# Designing a minibinder against an MmcQ/YjbR family protein

The site on this target, an MmcQ/YjbR family DNA-binding protein from Micromonosporaceae, posed a problem of mixed chemistry. A helical patch of alanines and leucines lay beside a group of acidic side chains, so a binder had to cover nonpolar surface while accommodating carboxylates, which are costly to remove from water. Nothing here rests on measurement: all structures and outcomes were computed.

Target sequence: MVTWDRVCDLVSVLPEVEQGISYGTPACKIRGKLFARLLEDGERIAIFTHEREALLAAAPQTYTVPAHYANYPMVVVALDTADPVELSELLTESWRIRAPKRLAATLPR

Starting binder, 79 residues: DKIESLIKFLLKFASEEDRKELEKYVKRYKKGEISLEEFVKTGLKKFIEKFYNDMQKNPDKYSDLQKRLIKKIYSKLKQ

Here is the predicted structure of the unmutated complex.
Amino acid sequence: MVTWDRVCDLVSVLPEVEQGISYGTPACKIRGKLFARLLEDGERIAIFTHEREALLAAAPQTYTVPAHYANYPMVVVALDTADPVELSELLTESWRIRAPKRLAATLPR
Amino acid sequence: DKIESLIKFLLKFASEEDRKELEKYVKRYKKGEISLEEFVKTGLKKFIEKFYNDMQKNPDKYSDLQKRLIKKIYSKLKQ
Repeated sequence: MVTWDRVCDLVSVLPEVEQGISYGTPACKIRGKLFARLLEDGERIAIFTHEREALLAAAPQTYTVPAHYANYPMVVVALDTADPVELSELLTESWRIRAPKRLAATLPR
Repeated sequence: DKIESLIKFLLKFASEEDRKELEKYVKRYKKGEISLEEFVKTGLKKFIEKFYNDMQKNPDKYSDLQKRLIKKIYSKLKQ
């Protein structure tokens, strides 16, 4: 099972990640920009992604889009059903979306 | 819901030719001219197989995440 502590471990390999609070819950930031946030239930996170439709198609039990996120490039992830390898890739994508382009380009493949 | 998300996903990756063809199937399905089963077998499966094969031949076109998701969707439709 994935917890917020595991999320923090997964993002620790990314450059310049800061942990903090956003909207009253734990969050990960890159140069002041939120890229992952624990929701108030402690069981789901919100992240940025360009692959929302694929995620919903692949695993609708894990990925949802609440109405208030519909106009943002975001998805909500249920941590208890998330695949850690897939989640690592998603967290990296979210970081890349929020990071300055020059910094994002330094991350090896 | 799942079907709508899958349609949007396929349209995101479709060429102009594939988009036109897929949109014809979607229109027929929404009008009731073909069943859900026929739409899945002839419309959705056909295009996801095409994208899966394209990914295998042209992996640099796709991110690691995109490749993972295409594989996952392909496996679900092969059942």

In the starting model, the binder met the target with helices 1 and 4. Helix 1 ran along the target from His50 to Pro60. Helix 4 shared the patch formed by target Ala54, Ala57 and Ala58, and also reached the acidic residues Asp83, Glu86 and Glu89. Each trial was made from the best design so far and compared with it, and all mutations were in the binder.

Trial 1. After Leu6→Asp/Leu65→Phe/Ile73→Leu, the binder showed a large loss in predicted affinity relative to the starting design. Leu6, in helix 1, had rested on target Ala57. In helix 4, Leu65 had lain against target Glu51 and Leu90, and Ile73 had covered the alanine patch. The variant could not be placed reliably on the target, so its new contacts were unknown. A carboxylate beside nonpolar surface and altered shapes at the helix 4 positions were all plausible causes, but could not be separated.

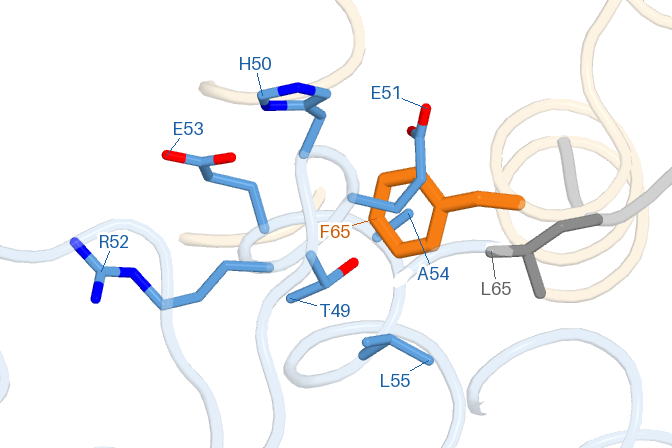
Leu65→Phe, overlaid on the earlier pose near target Glu51, Ala54 and Leu55, with the old side chain in gray, the new one in orange and target residues in blue. These views use one predicted model apiece and draw its polar contacts as dashes; some don't hold up in repeat predictions, and the text doesn't count them.

Trial 2. Relative to the starting design, Leu65→Tyr greatly weakened the modelled association with the target. Leucine had fitted against target Glu51 and Leu90, whereas the tyrosine variant had no dependable binding geometry. Because this mutation came alone, the loss could be assigned to position 65. A long, rigid aromatic ring probably did not fit the space that leucine occupied, which would also be consistent with the phenylalanine in trial 1.

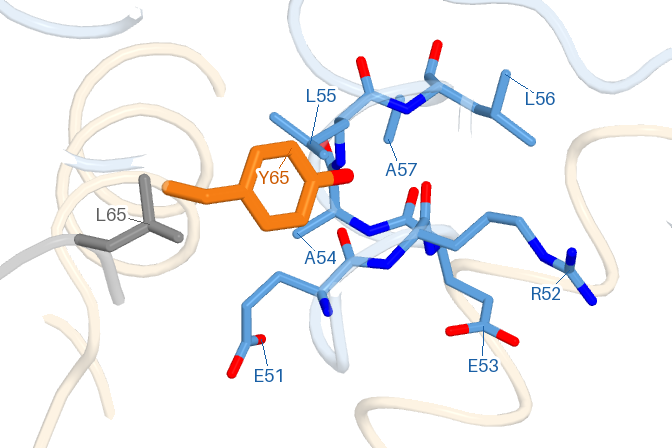
Leu65→Tyr, overlaid on the earlier pose beside target residues Glu51 to Ala57.

Trial 3. For this binder, Lys2→Phe/Asp64→His/Ile73→Ser was predicted to hinder binding. Lys2 had leaned on target Pro60, Asp64 had only grazed target Glu89 and Arg109, and Ile73 had spanned target Ala54, Ala57 and Ala58. The variant's position on the target was uncertain. A small, polar serine would cover alanine methyl groups poorly, making the loss of isoleucine a reasonable suspect, although the other mutations may have contributed.

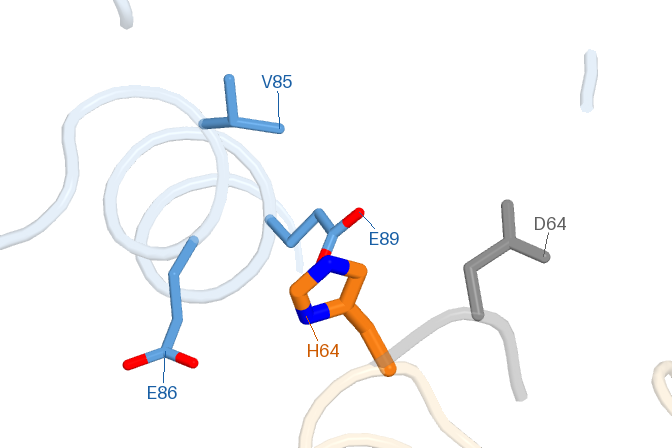
Asp64→His, overlaid on the earlier pose near target Val85, Glu86 and Glu89.

Trial 4. As a variant of the starting design, Lys12→Met/Lys72→Leu/Lys76→Arg was a weaker predicted binder. Each lysine had made polar contacts. Lys12 had formed a hydrogen bond to the backbone of target His50 and a salt bridge with Glu51, Lys72 had paired with target Glu86, and Lys76 had hydrogen-bonded to the backbone of target Ala57 and Ala58. No trustworthy complex emerged for the variant. Methionine and leucine side chains can neither form salt bridges nor donate hydrogen bonds, which may have explained the loss, while arginine kept the charge but changed its geometry.

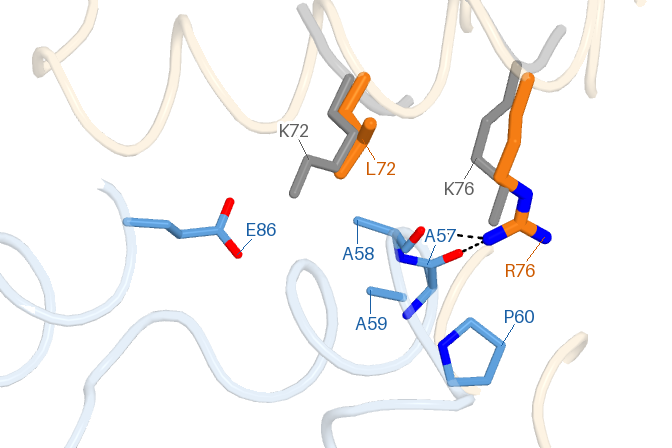
Lys76→Arg and Lys72→Leu, with target Ala57, Ala58, Pro60 and Glu86.

Trial 5. The variant Leu6→Ile/Phe9→Gln/Leu69→Phe gave a large loss in predicted affinity. Leu6 had touched target Ala57, Phe9 had lain over target Glu53 and Ala54, and Leu69 had sat against target Ala54 and Leu55. The new arrangement was too uncertain to read. Packing around target Ala54 may have suffered from both sides, with a polar amide replacing a ring on helix 1 and a bulkier ring replacing leucine on helix 4.

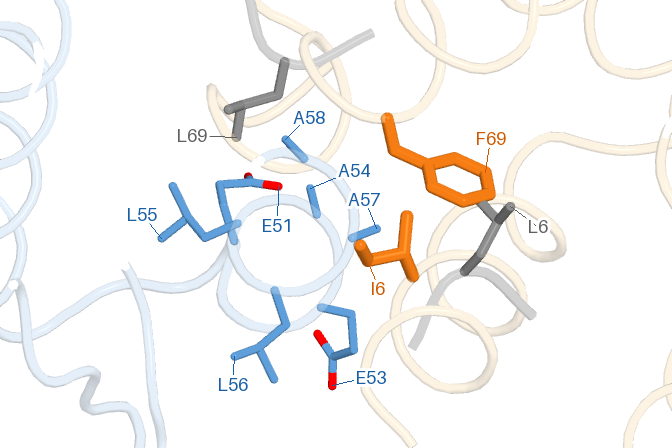
Leu69→Phe and Leu6→Ile, overlaid on the earlier pose near target Ala54, Leu55 and Ala57.

Trial 6. After Lys2→Gln/Leu65→Asn/Lys76→Tyr, computed affinity fell far below that of the starting design. The original residues had contacted target Pro60, the Glu51 and Leu90 pair, and the Ala57 and Ala58 backbone, respectively. The model gave no reliable placement for their replacements. Asparagine is close to leucine in size but polar, so position 65 may have needed nonpolar character as well as a suitable shape. Losing the backbone hydrogen bonds of Lys76 could also have been costly.

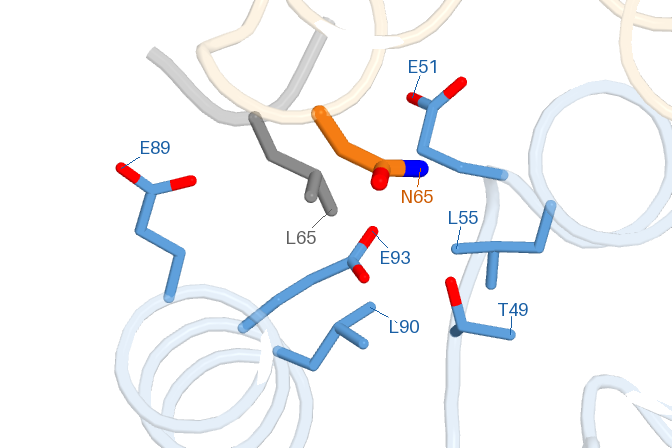
Leu65→Asn, overlaid on the earlier pose near target Glu51, Glu89, Leu90 and Glu93.

Trial 7. Relative to the starting design, still the best design so far, Leu65→Met/Gln66→Arg/Leu69→Tyr sharply weakened the predicted association. These neighbours on helix 4 had worked side by side, with the leucines covering target Glu51, Ala54, Leu55 and Leu90 and Gln66 hydrogen-bonding to Glu51. The variant found no convincing bound position. Added positive charge near a glutamate did not rescue the combination, perhaps because the longer side chains disturbed a close fit.

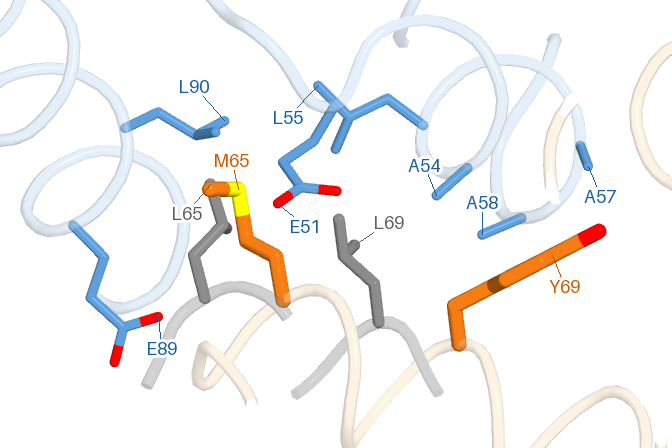
Leu65→Met and Leu69→Tyr, with target Glu51, Ala54, Leu55 and Leu90.

Trial 8. For this binder, Phe13→Met helped predicted binding and was carried forward. Phe13, in helix 1, had only brushed target Glu51, and methionine made no persistent contact with the target. Nearby, binder Lys12 switched its salt bridge from target Glu51 to Glu53, while binder Lys76 lost its hydrogen bond to the target Ala57 backbone. These contacts did not explain the gain. The more flexible methionine may have let the binder's helices settle differently.

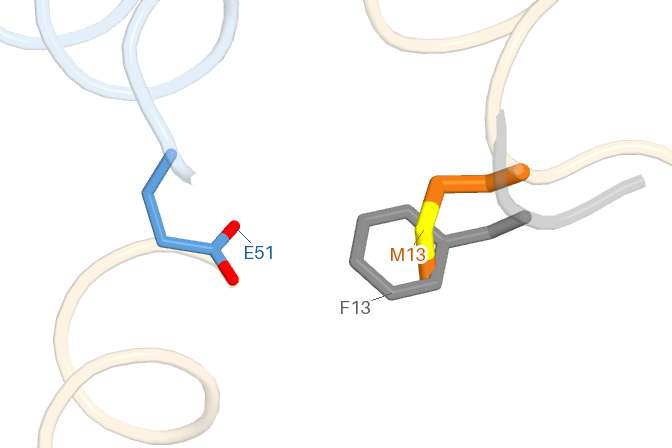
Phe13→Met, with target Glu51.

Trial 9. As a variant of the best design so far, Lys2→Phe/Ser5→Asn/Lys12→Arg was a much stronger predicted binder, and all three mutations were kept. Phe2 settled on target Ala57, which the lysine had by then only skimmed. Asn5 retained serine's contacts with target Leu56 and Ala57 and also reached Glu53. Arg12 kept the hydrogen bond to the target His50 backbone and paired with Glu51 in place of Glu53. Elsewhere, binder Lys76 regained its bond to the Ala57 backbone, while binder Leu6, Phe9 and Gln66 lost packing against Ala57, Glu53 and Glu51, respectively. A ring covering alanine and a guanidinium group serving both backbone and carboxylate plausibly suited the site, but no single mutation could be credited.

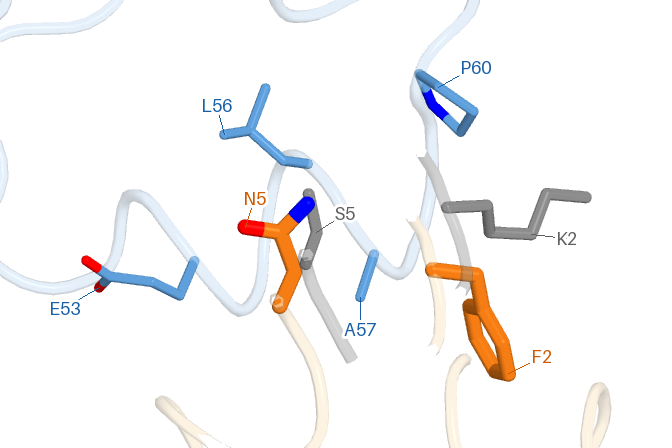
Ser5→Asn and Lys2→Phe, with target Glu53, Leu56, Ala57 and Pro60.

Trial 10. The variant Asn5→Ser/Arg12→Lys/Lys46→Pro lost predicted affinity against the trial 9 design. Serine no longer reached target Glu53, and Lys12 again paired with Glu53 instead of Glu51. Binder Phe9 and Gln66 recovered their earlier packing, but binder Leu69 lost contact with target Glu51. The result suggested that Asn5, Arg12 or both had contributed to the preceding gain. However, proline might also have disturbed helix 3, although position 46 had no lasting target contact.

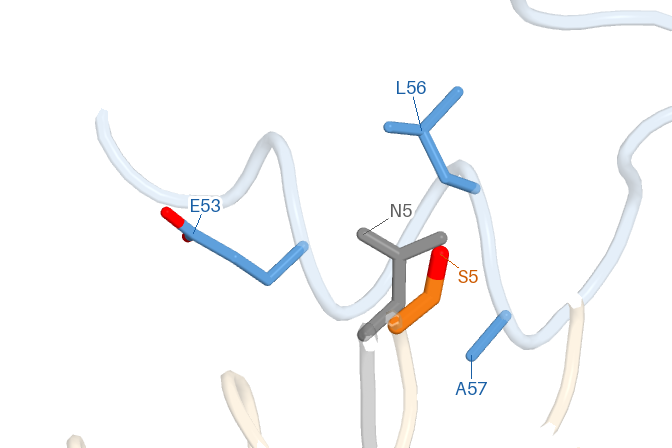
Asn5→Ser, with target Glu53, Leu56 and Ala57.

Trial 11. After Glu4→Asp/Met55→Ala/Arg68→His, the binder had lower expected affinity than the best design so far. Binder positions 4 and 55 stayed off the interface. Arg68 had formed salt bridges with target Asp83 and Glu89 and lain along Val85 and Glu86, whereas histidine reached only Glu86, with which it formed a hydrogen bond. A shorter, mostly neutral side chain probably served this acidic cluster less well. A new contact between binder Leu65 and target Glu93 did not make up the difference.

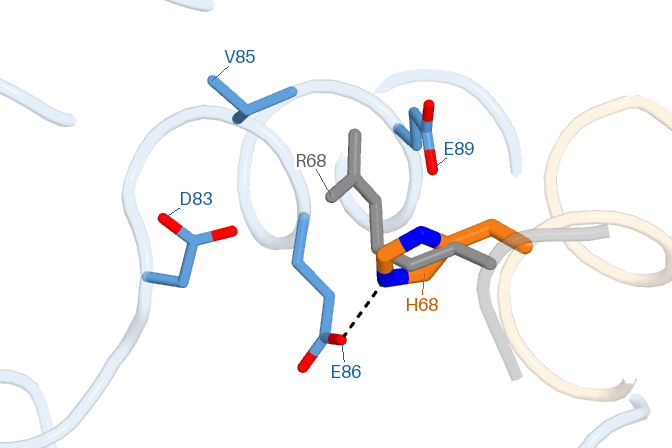
Arg68→His, with target Asp83, Val85, Glu86 and Glu89.

Trial 12. Relative to the best design so far, Leu6→Met/Phe9→Val/Lys72→Arg weakened the computed association. Locally, the contacts looked reasonable: Met6 pressed closer to target Ala57, Val9 touched target Glu53 as well as Ala54, and Arg72 preserved the salt bridge with target Glu86. However, position 72 no longer rested on target Ala58, and binder Arg68 lost its salt bridge with target Asp83. Those losses, or the smaller surface of valine, may have outweighed the added contacts.

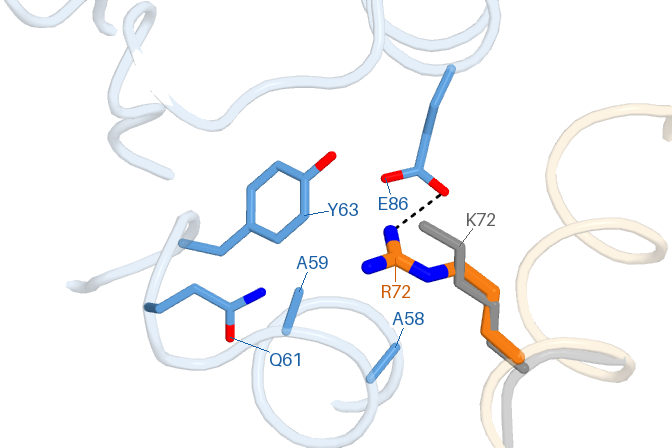
Lys72→Arg, with target Ala58, Tyr63 and Glu86.

Trial 13. For this binder, Phe9→Ile/Arg12→Tyr/Asp64→Phe severely hindered predicted binding. Phe9 had covered target Ala54, Arg12 had held target His50 and Glu51, and Asp64 had sat close to the like charge of target Glu89. The variant's binding mode was unresolved. Any benefit from removing that repulsion seemed to have been overwhelmed, possibly by losing the salt bridge at position 12 or placing a β-branched residue at position 9.

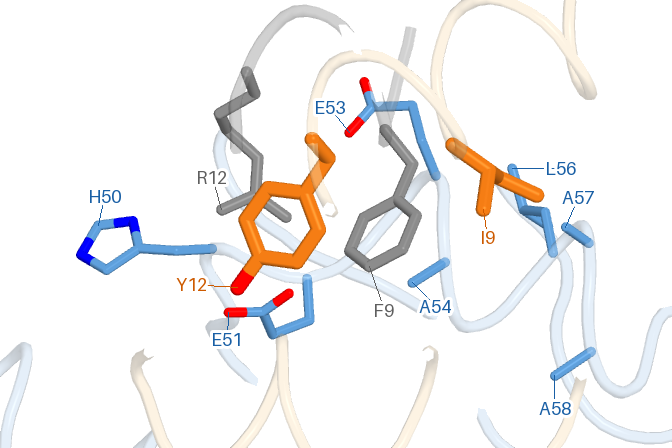
Arg12→Tyr and Phe9→Ile, overlaid on the earlier pose near target His50, Glu51, Glu53 and Ala54.

Trial 14. As a variant of the trial 9 design, Ile7→Ser/Lys46→Pro/Phe47→Leu was a stronger predicted binder and became the best design so far. None of these positions, in helices 1 and 3, engaged the target steadily before or after, so contacts offered no explanation. An adjustment within the binder's own fold was possible. The tolerance of Pro46 here pointed toward positions 5 and 12 as the source of the loss in trial 10, although the accompanying mutations differed.

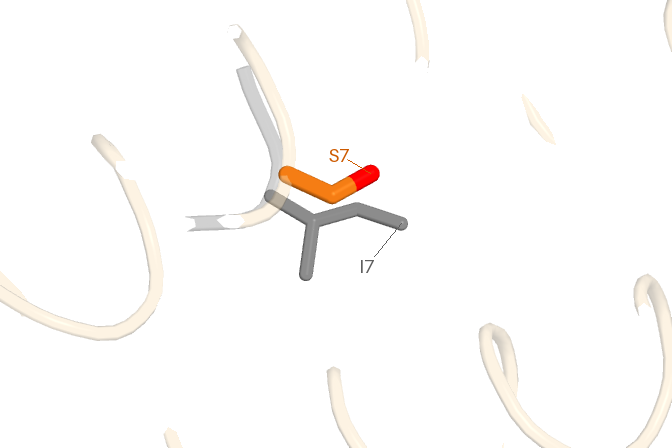
Ile7→Ser, with no target residue near enough to be drawn.

Trial 15. The variant Val40→Ile gave about the same predicted affinity as the best design so far and was not kept. Neither side chain at this helix 3 position made sustained contact with the target. Binder Arg68 lost its packing against target Glu89 but retained the salt bridge, and the fold apparently accommodated the extra carbon.

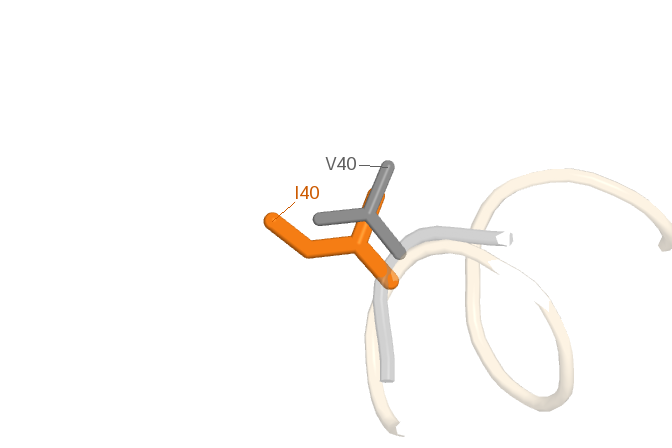
Val40→Ile, with no target residue within drawing range.

Trial 16. After Ala14→Leu/Lys30→Arg/Gly43→Ala, modelled affinity was roughly level with that of the best design so far, which stayed in place. The mutations lay in a loop, helix 2 and helix 3, respectively, all off the interface. Binder Arg68 and Leu69 lost packing against target Glu89 and Glu51, respectively, suggesting that those particular contacts mattered little.

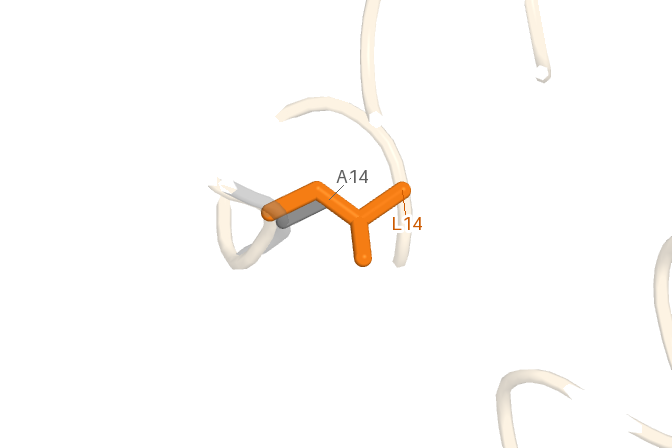
Ala14→Leu, with no target residue close enough to appear.

The best design overall came from trial 14 and carried Lys2→Phe/Ser5→Asn/Ile7→Ser/Lys12→Arg/Phe13→Met/Lys46→Pro/Phe47→Leu. It was predicted to bind far better than the starting design, and its interface was modelled with confidence.

Final sequence: DFIENLSKFLLRMASEEDRKELEKYVKRYKKGEISLEEFVKTGLKPLIEKFYNDMQKNPDKYSDLQKRLIKKIYSKLKQ

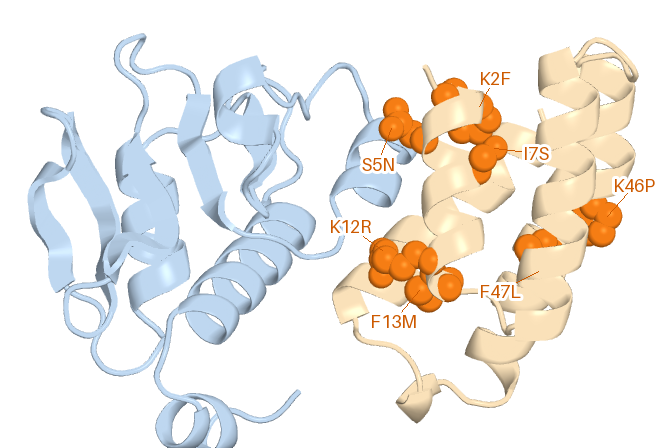
The whole final complex, with the target in pale blue, the binder in pale orange and side chains that differ from the start as orange spheres.

On helix 4, the predictions favored keeping the original aliphatic residues: Leu65 against target Glu51 and Leu90, Leu69 against target Ala54 and Leu55, and Ile73 over the alanine patch. Around them, they favored long basic side chains, with Arg68 reaching target Asp83 and Glu89, Lys72 reaching target Glu86 and Lys76 bonding to the target backbone, alongside the Gln66 amide at target Glu51. On helix 1, the preferred combination placed Phe2 and Phe9 over target alanines, Asn5 beside target Leu56 and Ala57, and Arg12 at target His50 and Glu51. Changes away from the interface, such as Met13, also improved predicted binding.

The clearest thing to avoid was tyrosine at binder position 65, the only unfavorable mutation tested alone. Combined mutations also argued, less directly, against other replacements of Leu65, aromatic rings at position 69, smaller side chains at positions 9 and 73, and removal of the positive charge at positions 12, 68, 72 and 76.